Student: The target is sex-regulated protein janus-B from Rhabditida.

Target sequence: MSLRNVPDVDIDPEGVFKYIMIKVTAKQTSEEKMIVRGYKHCKWHKNIFKQTEKEIGASFSLKCVGGGRIMHEPQKKSLFVYGYSQRYGPAKHEQTVNLLQKKYPEYKITYSYEGY

Starting nanobody: EVKLVESGGGLVQPGGSLRLSCAASGFISSIDRTGWYRQTPGKQRDLVADIFVFGYKSYGDSVKGRFTISRDNTKNTVYLQMNSLKPEDTAVYYCAADLIIADGEDYWGQGTQVTVSS

A model of the two together, with the target as the first chain:
């Protein structure tokens, strides 16, 4: 299984939910990339991490490098990245926005570090 | 610390209206989400409506179109306007807040009784 087949972005289609940035390293090749994951059903940032570990399997090593929240308003074609995780600290939201823009090229995507 | 105080509950006839208030004090600049929940005896608390610091709102299916959540930032108060009330809306209504720093504790008010009966 190649690193290329791990989706760069998997987030809920609408609402406000927690998200994390994960560094994924292929154990065999040591190639790595950053991915974004966020789900309304995950009450804690650690829930997102554990779900992602189960989904992508043992060929990869995962490290959470920060978290926050995403507000996804598909009817406005907008995403807003903010907040931080108490467990994992703040993600670099600029990096998150760059990844989101690739998947949602028509969206207005913004971020804020306010409120912490 | 955030402290939440609910008010506005009471007895009302079917078809009537009530407006609940949730006044927040303490470290309120850190609130991300304020929500109204309701609970009947023997059941878990159900989300009725919530409002996020950046304006996103959501509603439970059974109250869409009848209830409206809003916020007055000058009074640090979140309101739940409840119209077209039904006997099934009878419950203790709780205000809860979640902070922008994720994975922290939720804060809860004491609850206010709403009774819809002829």
């Amino acid at each position: 299984m190649s690193l290329r087949n791990v989706p760069d972005v998997d987030i809920d289609p609408e609402g406000v939910f927690k998200y994390i940035m994960i560094k994924v390293t292929a154990k065999q090749t040591s190639e790595e990339k950053m991915i974004v994951r966020g789900y309304k059903h995950c009450k804690w940032h650690k829930n997102i991490f554990k779900q992602t570990e189960k989904e992508i399997g043992a060929s990869f090593s995962l490290k959470c490098v920060g978290g926050g929240r995403i507000m996804h308003e598909p009817q406005k074609k907008s995403l807003f990245v903010y907040g931080y995780s108490q467990r994992y600290g703040p993600a670099k939201h600029e990096q998150t926005v760059n990844l989101l823009q690739k998947k949602y090229p028509e969206y207005k995507i913004t971020y804020s570090y306010e409120g912490y | 610390e955030v402290k939440l105080v609910e008010s506005g509950g009471g007895l009302v006839q079917p078809g009537g209206s009530l407006r609940l208030s949730c006044a927040a004090s303490g470290f309120i600049s850190s609130i991300d989400r304020t929500g109204w929940y309701r609970q009947t005896p023997g059941k878990q608390r159900d989300l009725v409506a919530d409002i996020f610091v950046f304006g996103y709102k959501s509603y439970g299916d059974s109250v869409k179109g009848r209830f409206t959540i809003s916020r007055d930032n000058t009074k640090n108060t979140v309101y739940l306007q409840m119209n077209s009330l039904k006997p099934e809306d009878t419950a203790v209504y709780y205000c809860a807040a979640d902070l922008i720093i994720a994975d922290g504790e939720d804060y809860w008010g004491q609850g206010t009784q709403v009774t819809v009966s002829s």

Every structure and binding effect here is inferred by computation, not observed in an experiment.

The first step changes the binder from F to E at position 52 and from A to R at position 102. What happens?

Tutor: Computed binding goes down. In the starting binder, F52 in CDR2 rests against target V16, while A102 in CDR3 sits against target K18 and shares a backbone hydrogen bond with Q86. The variant cannot be placed reliably, so its contacts are unknown. Glutamate probably suits a valine neighbour poorly, and arginine may crowd or repel the lysine. The starting design remains the parent, the best so far and the base for the next step.

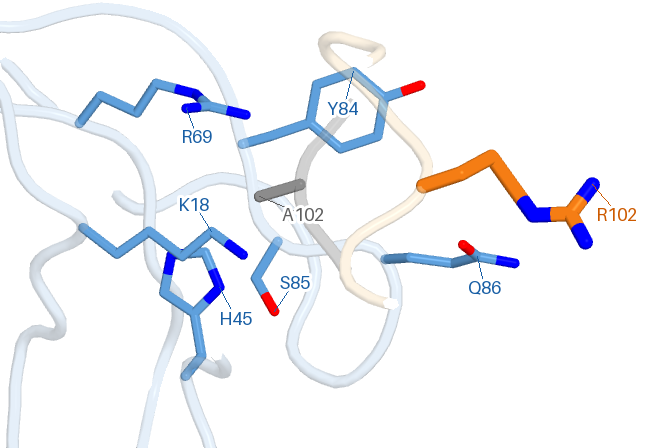
A to R at position 102, overlaid on the parent's pose, with the old side chain gray, the new one orange and target residues including K18 and Q86 blue. Throughout, dashed lines are the polar contacts of just the one model drawn; the text counts only contacts that most of the models share.

Student: What about Y to W at position 56 with D to N at position 103?

Tutor: Predicted affinity falls, and neither mutation is kept. Binder Y56 lies against target G15, V16 and E73. Binder D103 forms a salt bridge with target K18, touches W44 and hydrogen-bonds to H45 and S85. No dependable pose emerges for the variant. Asparagine keeps the shape of aspartate without its charge, and tryptophan needs more room than tyrosine, so either could be responsible.

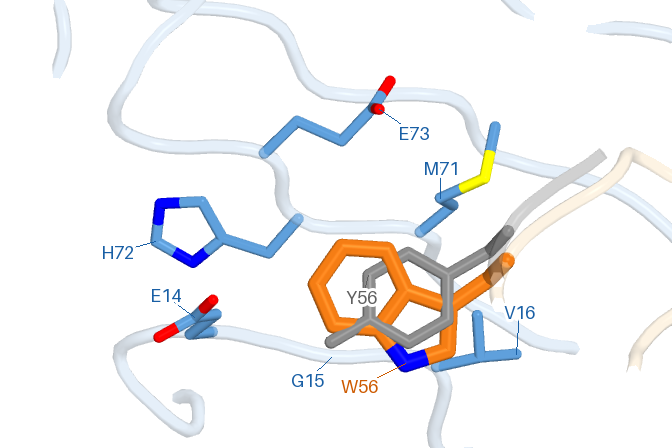
Y to W at position 56, near target G15, V16 and E73.

Student: And D to E at both position 98 and position 106?

Tutor: Predicted affinity rises, making this the parent. Binder D98 pairs with target R69, and the longer E98 reaches K18 as well. At binder position 106, a faint contact with target K43 disappears. Meanwhile, binder D103 trades its hydrogen bond to target S85 for a backbone one with Q86. Extra reach among positive side chains is a plausible cause, though the mutations are not tested separately.

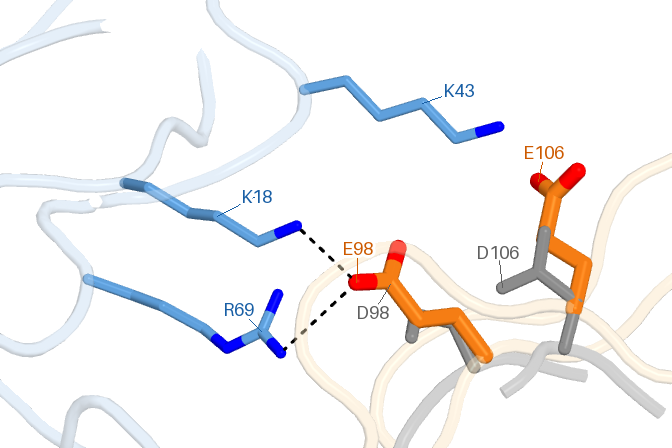
D to E at positions 98 and 106, with target K18, K43 and R69.

Student: How does D to G at position 32 with I to N at position 101 compare?

Tutor: Computed binding holds about level, so the parent stays. Glycine gives up binder D32's salt bridge to target R69 and hydrogen bond to Y82, while asparagine gives up binder I101's packing against target Y84 and Y116. Binder L99 and D103 also lose polar contacts. New interactions may compensate: binder F54 meets target G115, binder E98 meets target Y116, and binder I100 gains a backbone hydrogen bond with target Q86.

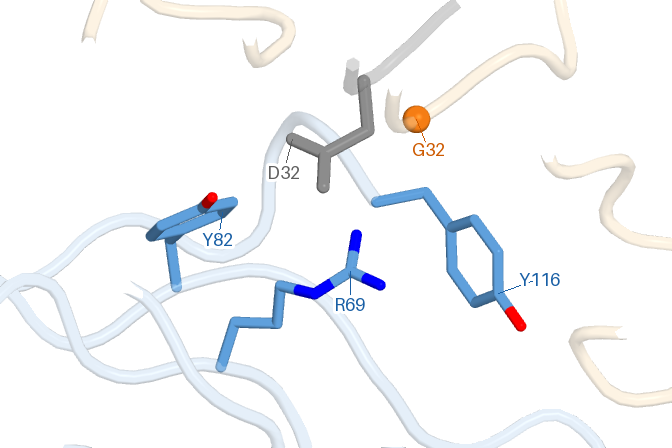
D to G at position 32, beside target R69, Y82 and Y116.

Student: What does E to H at position 105 do alone?

Tutor: It sends computed binding up and is carried forward. Either side chain only grazes target W44, so the direct contact explains little. Elsewhere, binder Y56 gains a hydrogen bond to target E14 and binder E106 a salt bridge to target K43, while binder D103 loses its bridge to target K18. Removing a negative charge may let this acidic loop settle differently.

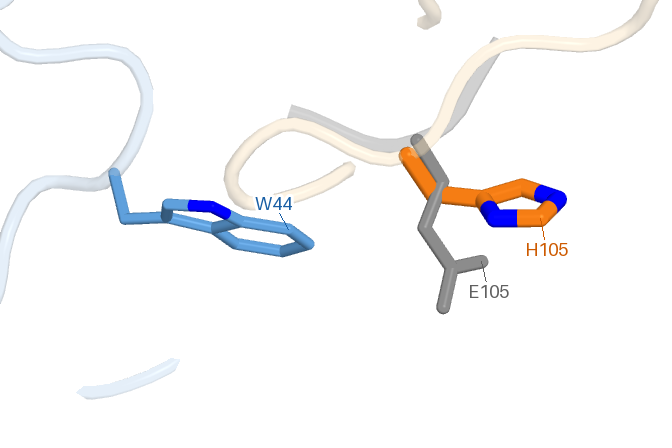
E to H at position 105, next to target W44.

Student: Next come I to W at position 101 and A to V at position 102. What is the result?

Tutor: The pair lowers predicted affinity and is dropped. Tryptophan leans on target Y84 just as isoleucine does, and valine only brushes target Q86, so the added bulk finds no new partner. The links from binder Y56 to target E14 and from binder E106 to target K43 vanish, perhaps because the loop adjusts to the larger residues.

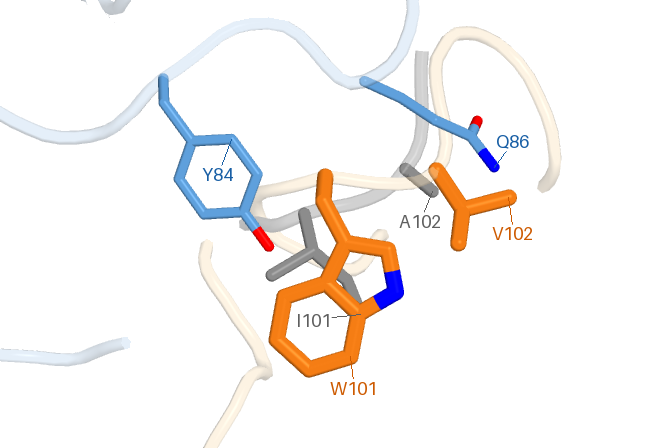
I to W at position 101 and A to V at position 102, with target Y84 and Q86.

Student: And D to W at position 103?

Tutor: Predicted affinity falls sharply. In the parent, binder D103 nestles against target W44 and H45 and hydrogen-bonds to the histidine. With tryptophan, the binder has no trustworthy placement. This spot seems to suit a small polar group, which a large aromatic ring cannot imitate. Aspartate stays.

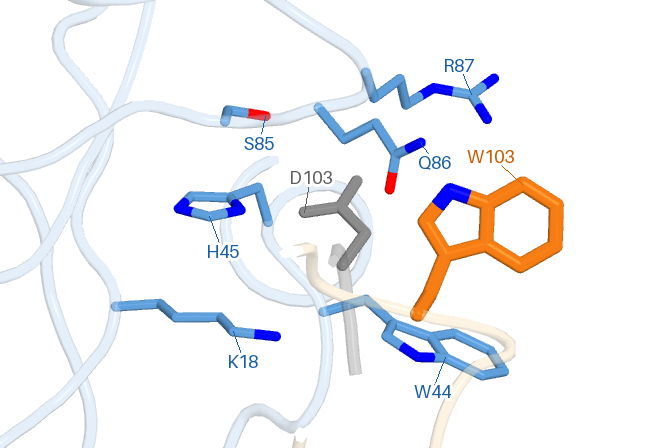
D to W at position 103, among target W44, H45, S85 and Q86.

Student: What follows from S to D at position 29 and F to P at position 54?

Tutor: Computed binding goes down, leaving the parent unchanged. Binder S29 skims target Y116, whereas aspartate has no lasting contact. Proline still meets target M71, F80 and Y82, but its small ring probably covers that hydrophobic patch less well than phenylalanine, and it restricts the backbone. The bonds to target E14 and K43 are lost here too.

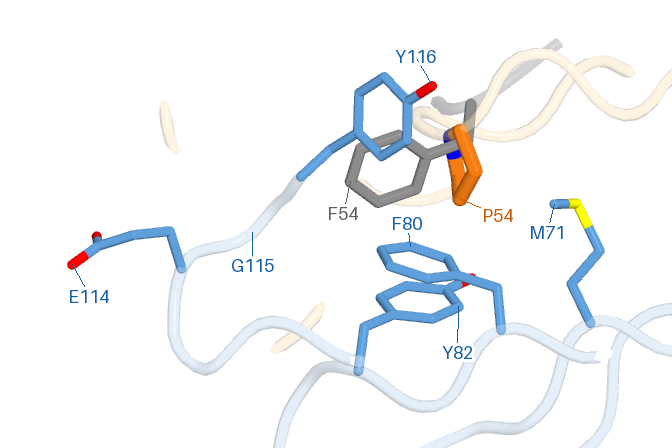
F to P at position 54, facing target M71, F80 and Y82.

Student: How about I to N at position 31 with F to I at position 52?

Tutor: There is a large fall in predicted affinity, so both are discarded. The binder adopts a different pose, with residue 52 leaving target V16 for M71 and Y82. Binder residue 31, previously without a steady partner, now lightly touches target E114 and G115. Branched isoleucine may fail to seat the binder as the flat ring does, although the asparagine could contribute.

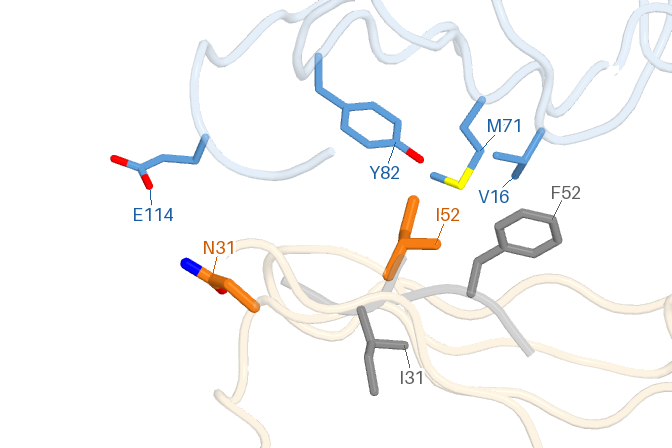
F to I at position 52 and I to N at position 31, with target V16, M71, Y82 and E114.

Student: What happens with I to Y at position 100?

Tutor: Computed binding goes far down, and isoleucine is retained. Binder I100 fits against target Y82, G83 and G115, whereas the variant's pose is too uncertain to read. Packing against glycines means lying close to the target's backbone, which likely leaves little room for a long, rigid tyrosine.

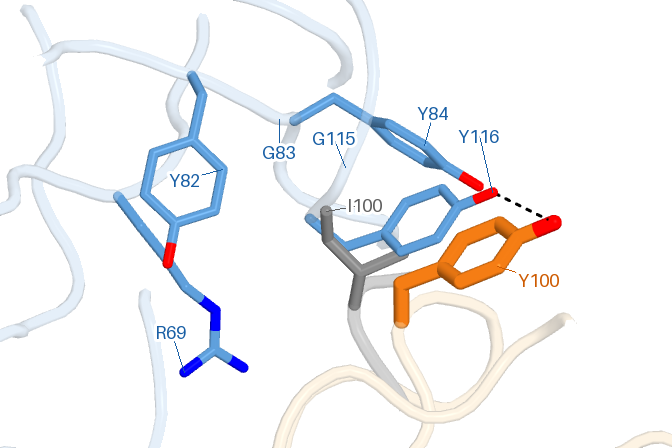
I to Y at position 100, near target Y82, G83 and G115.

Student: And I to G at position 101 together with G to D at position 104?

Tutor: Predicted affinity rises greatly, and this becomes the parent. Binder residue 101 exchanges side-chain packing on target Y84 for a backbone-to-backbone hydrogen bond with Q86, while binder D104 only grazes target W44. Binder I100 now covers target Y84, and binder D103 regains its hydrogen bond to target S85. Glycine's flexibility may let the loop lie closer, but its share is not isolated. There are apparent costs too: binder R33 approaches the like-charged target K43, binder Y56 loses its bond to target E14, and binder D103 leaves target W44.

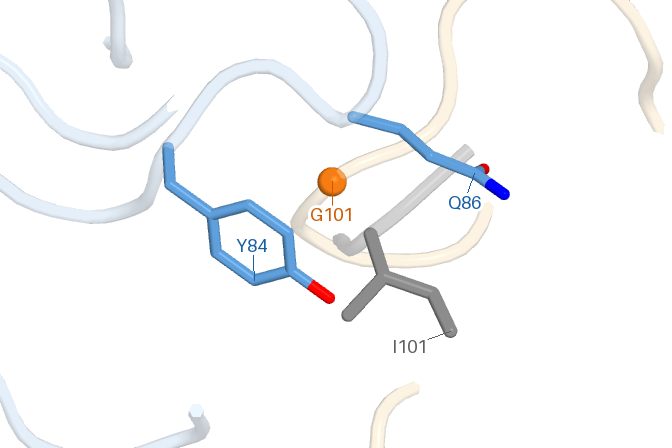
I to G at position 101, beside target Y84 and Q86.

Student: What do S to Y at position 30 and Y to N at position 56 give?

Tutor: They bring computed binding down and are not kept. Binder Y30 reaches target Y116, where serine has no regular contact. However, binder N56 holds only target V16 and M71, losing the tyrosine's contact with G15 and E73. The new packing apparently does not make up for that broad ring.

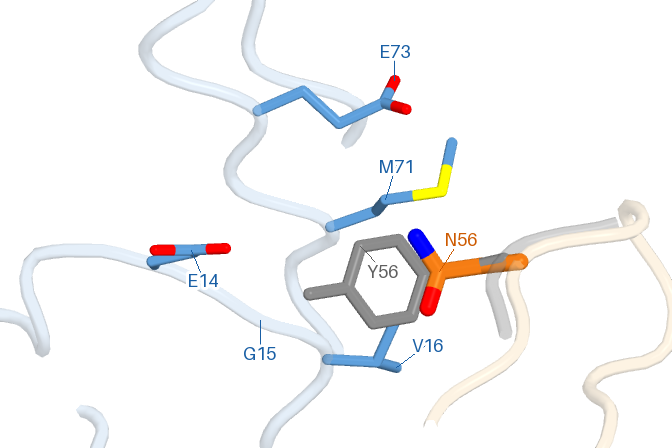
Y to N at position 56, with target G15, V16, M71 and E73.

Student: Then F to W at position 52 and E to Q at position 98?

Tutor: Predicted affinity falls steeply, so the parent stands. By now, binder E98 forms salt bridges with target K18, K43 and R69, which neutral glutamine cannot do. Tryptophan may also be too large for binder F52's place against target V16. With no reliable model of this complex, the blame cannot be divided.

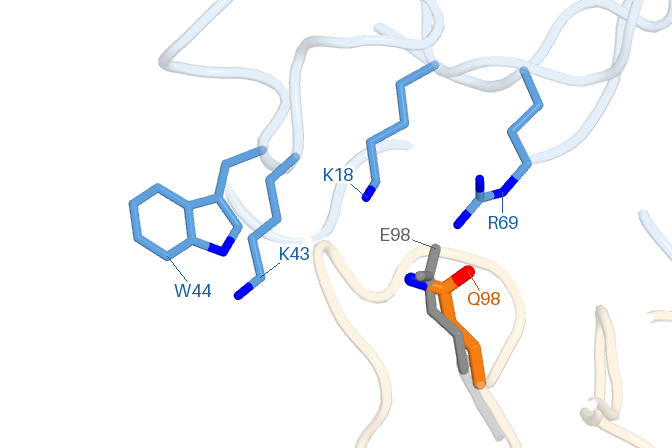
E to Q at position 98, among target K18, K43 and R69.

Student: What about Y to F at position 56 with G to L at position 101?

Tutor: Computed binding goes down a long way, and both are set aside. Without the hydroxyl, binder residue 56 keeps target G15 and V16 but loses M71 and E73. Leucine packs against target Y84 in place of binder I100, and the glycine's backbone bond to target Q86 is gone. Binder D103 also loses its bond to the backbone of target H45. This fits the idea that the loop benefits from glycine, though the missing hydroxyl may matter too.

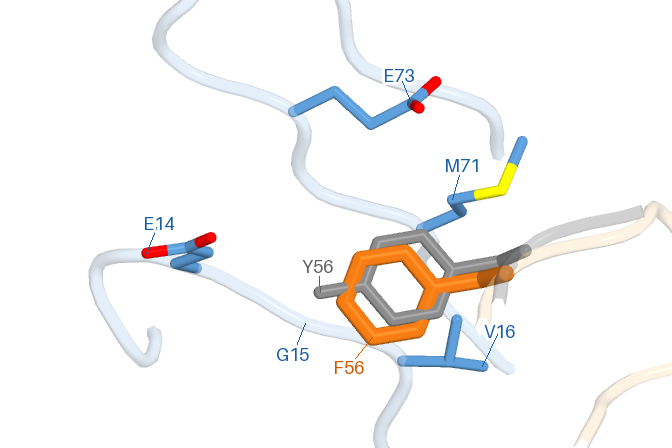
Y to F at position 56, near target G15, V16, M71 and E73.

Student: And D to T at position 32 with D to R at position 103?

Tutor: Predicted affinity falls heavily, and neither is adopted. In the parent, binder D32 bonds to target R69 and Y82, while binder D103 hydrogen-bonds to target H45 and S85 and to the backbones of H45, Q86 and R87. The variant has no convincing pose. Long, positive arginine is unlikely to replace a compact hydrogen-bond acceptor. It is the stronger suspect, since an earlier variant tolerates glycine at position 32.

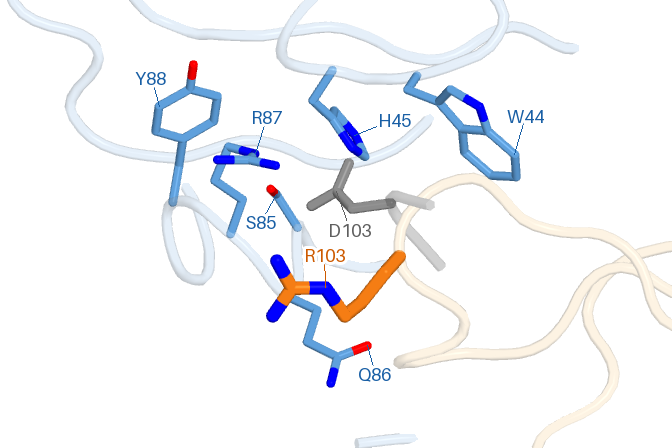
D to R at position 103, overlaid on the parent's pose, with target H45, S85, Q86 and R87.

Student: What does F to N at position 52 do by itself?

Tutor: Computed binding goes down markedly, so phenylalanine stays. Asparagine hydrogen-bonds to target Y82 instead of packing against V16, and the pose shifts. Binder D32 loses its packing with target Y82, as does binder D103 with target S85. Such distant effects suggest that the ring helps position the whole binder.

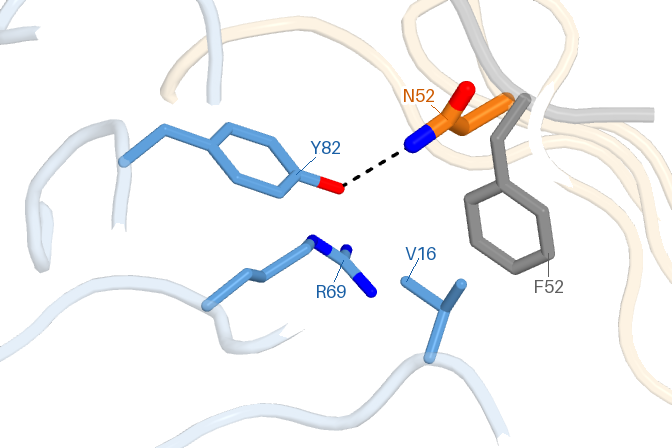
F to N at position 52, with target V16, R69 and Y82.

Student: And V to R at position 53?

Tutor: Predicted affinity rises, and the mutation joins the parent. Valine has no persistent contact with the target, and arginine only just reaches target G115. The contacts do not explain this gain.

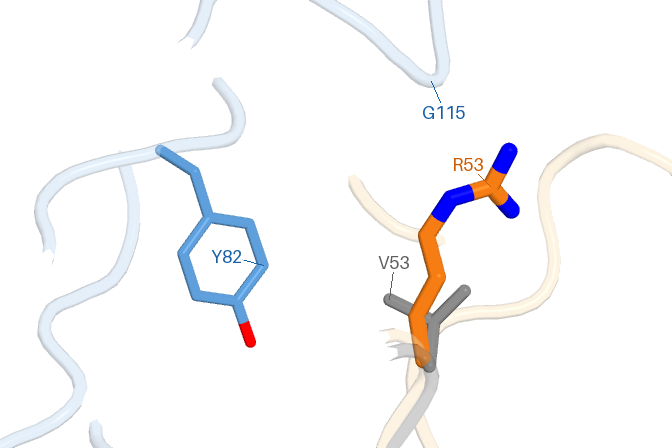
V to R at position 53, near target Y82 and G115.

Student: Which design ranks highest overall?

Tutor: That last variant, with a confidently modelled interface and predicted affinity far above the start. It carries V to R at position 53, D to E at positions 98 and 106, I to G at position 101, G to D at position 104 and E to H at position 105.

Final nanobody: EVKLVESGGGLVQPGGSLRLSCAASGFISSIDRTGWYRQTPGKQRDLVADIFRFGYKSYGDSVKGRFTISRDNTKNTVYLQMNSLKPEDTAVYYCAAELIGADDHEYWGQGTQVTVSS

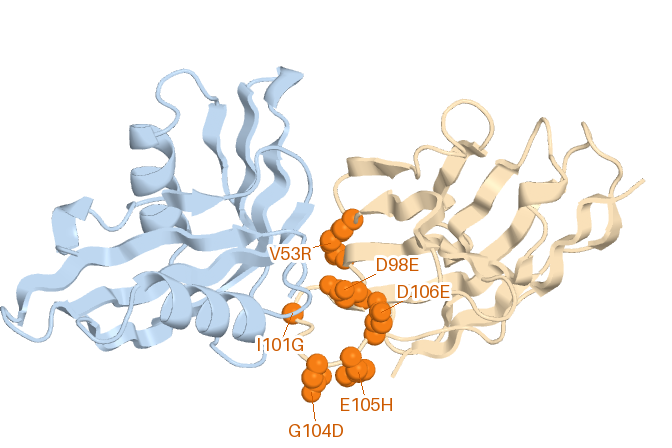
The whole final complex, with the target pale blue, the binder pale orange and side chains that differ from the start as orange spheres.

Student: So what does this target want from a binder?

Tutor: In CDR3, the predictions favor well-placed acids: glutamate at position 98 to reach target K18, K43 and R69, and compact aspartate at 103 to bond with target H45 and the loop from S85 to R87. Between them, they favor isoleucine at 100 against target Y82 to Y84, and probably glycine at 101 for backbone pairing with target Q86.

In CDR2, they favor aromatic rings: phenylalanine at 52 on target V16, phenylalanine at 54 on target F80 and Y82, and tyrosine at 56 across target G15, V16, M71 and E73. Binder R53 and H105 help for less clear reasons, while binder D32 is well connected but may be replaceable.

The predictions argue against bulky residues at binder positions 101 to 103, tyrosine at 100, removing the charge at 98 or 103, and altering the CDR2 rings. The clearest warnings concern positions 52, 100 and 103, where single mutations isolate the effect; the others rest on paired mutations.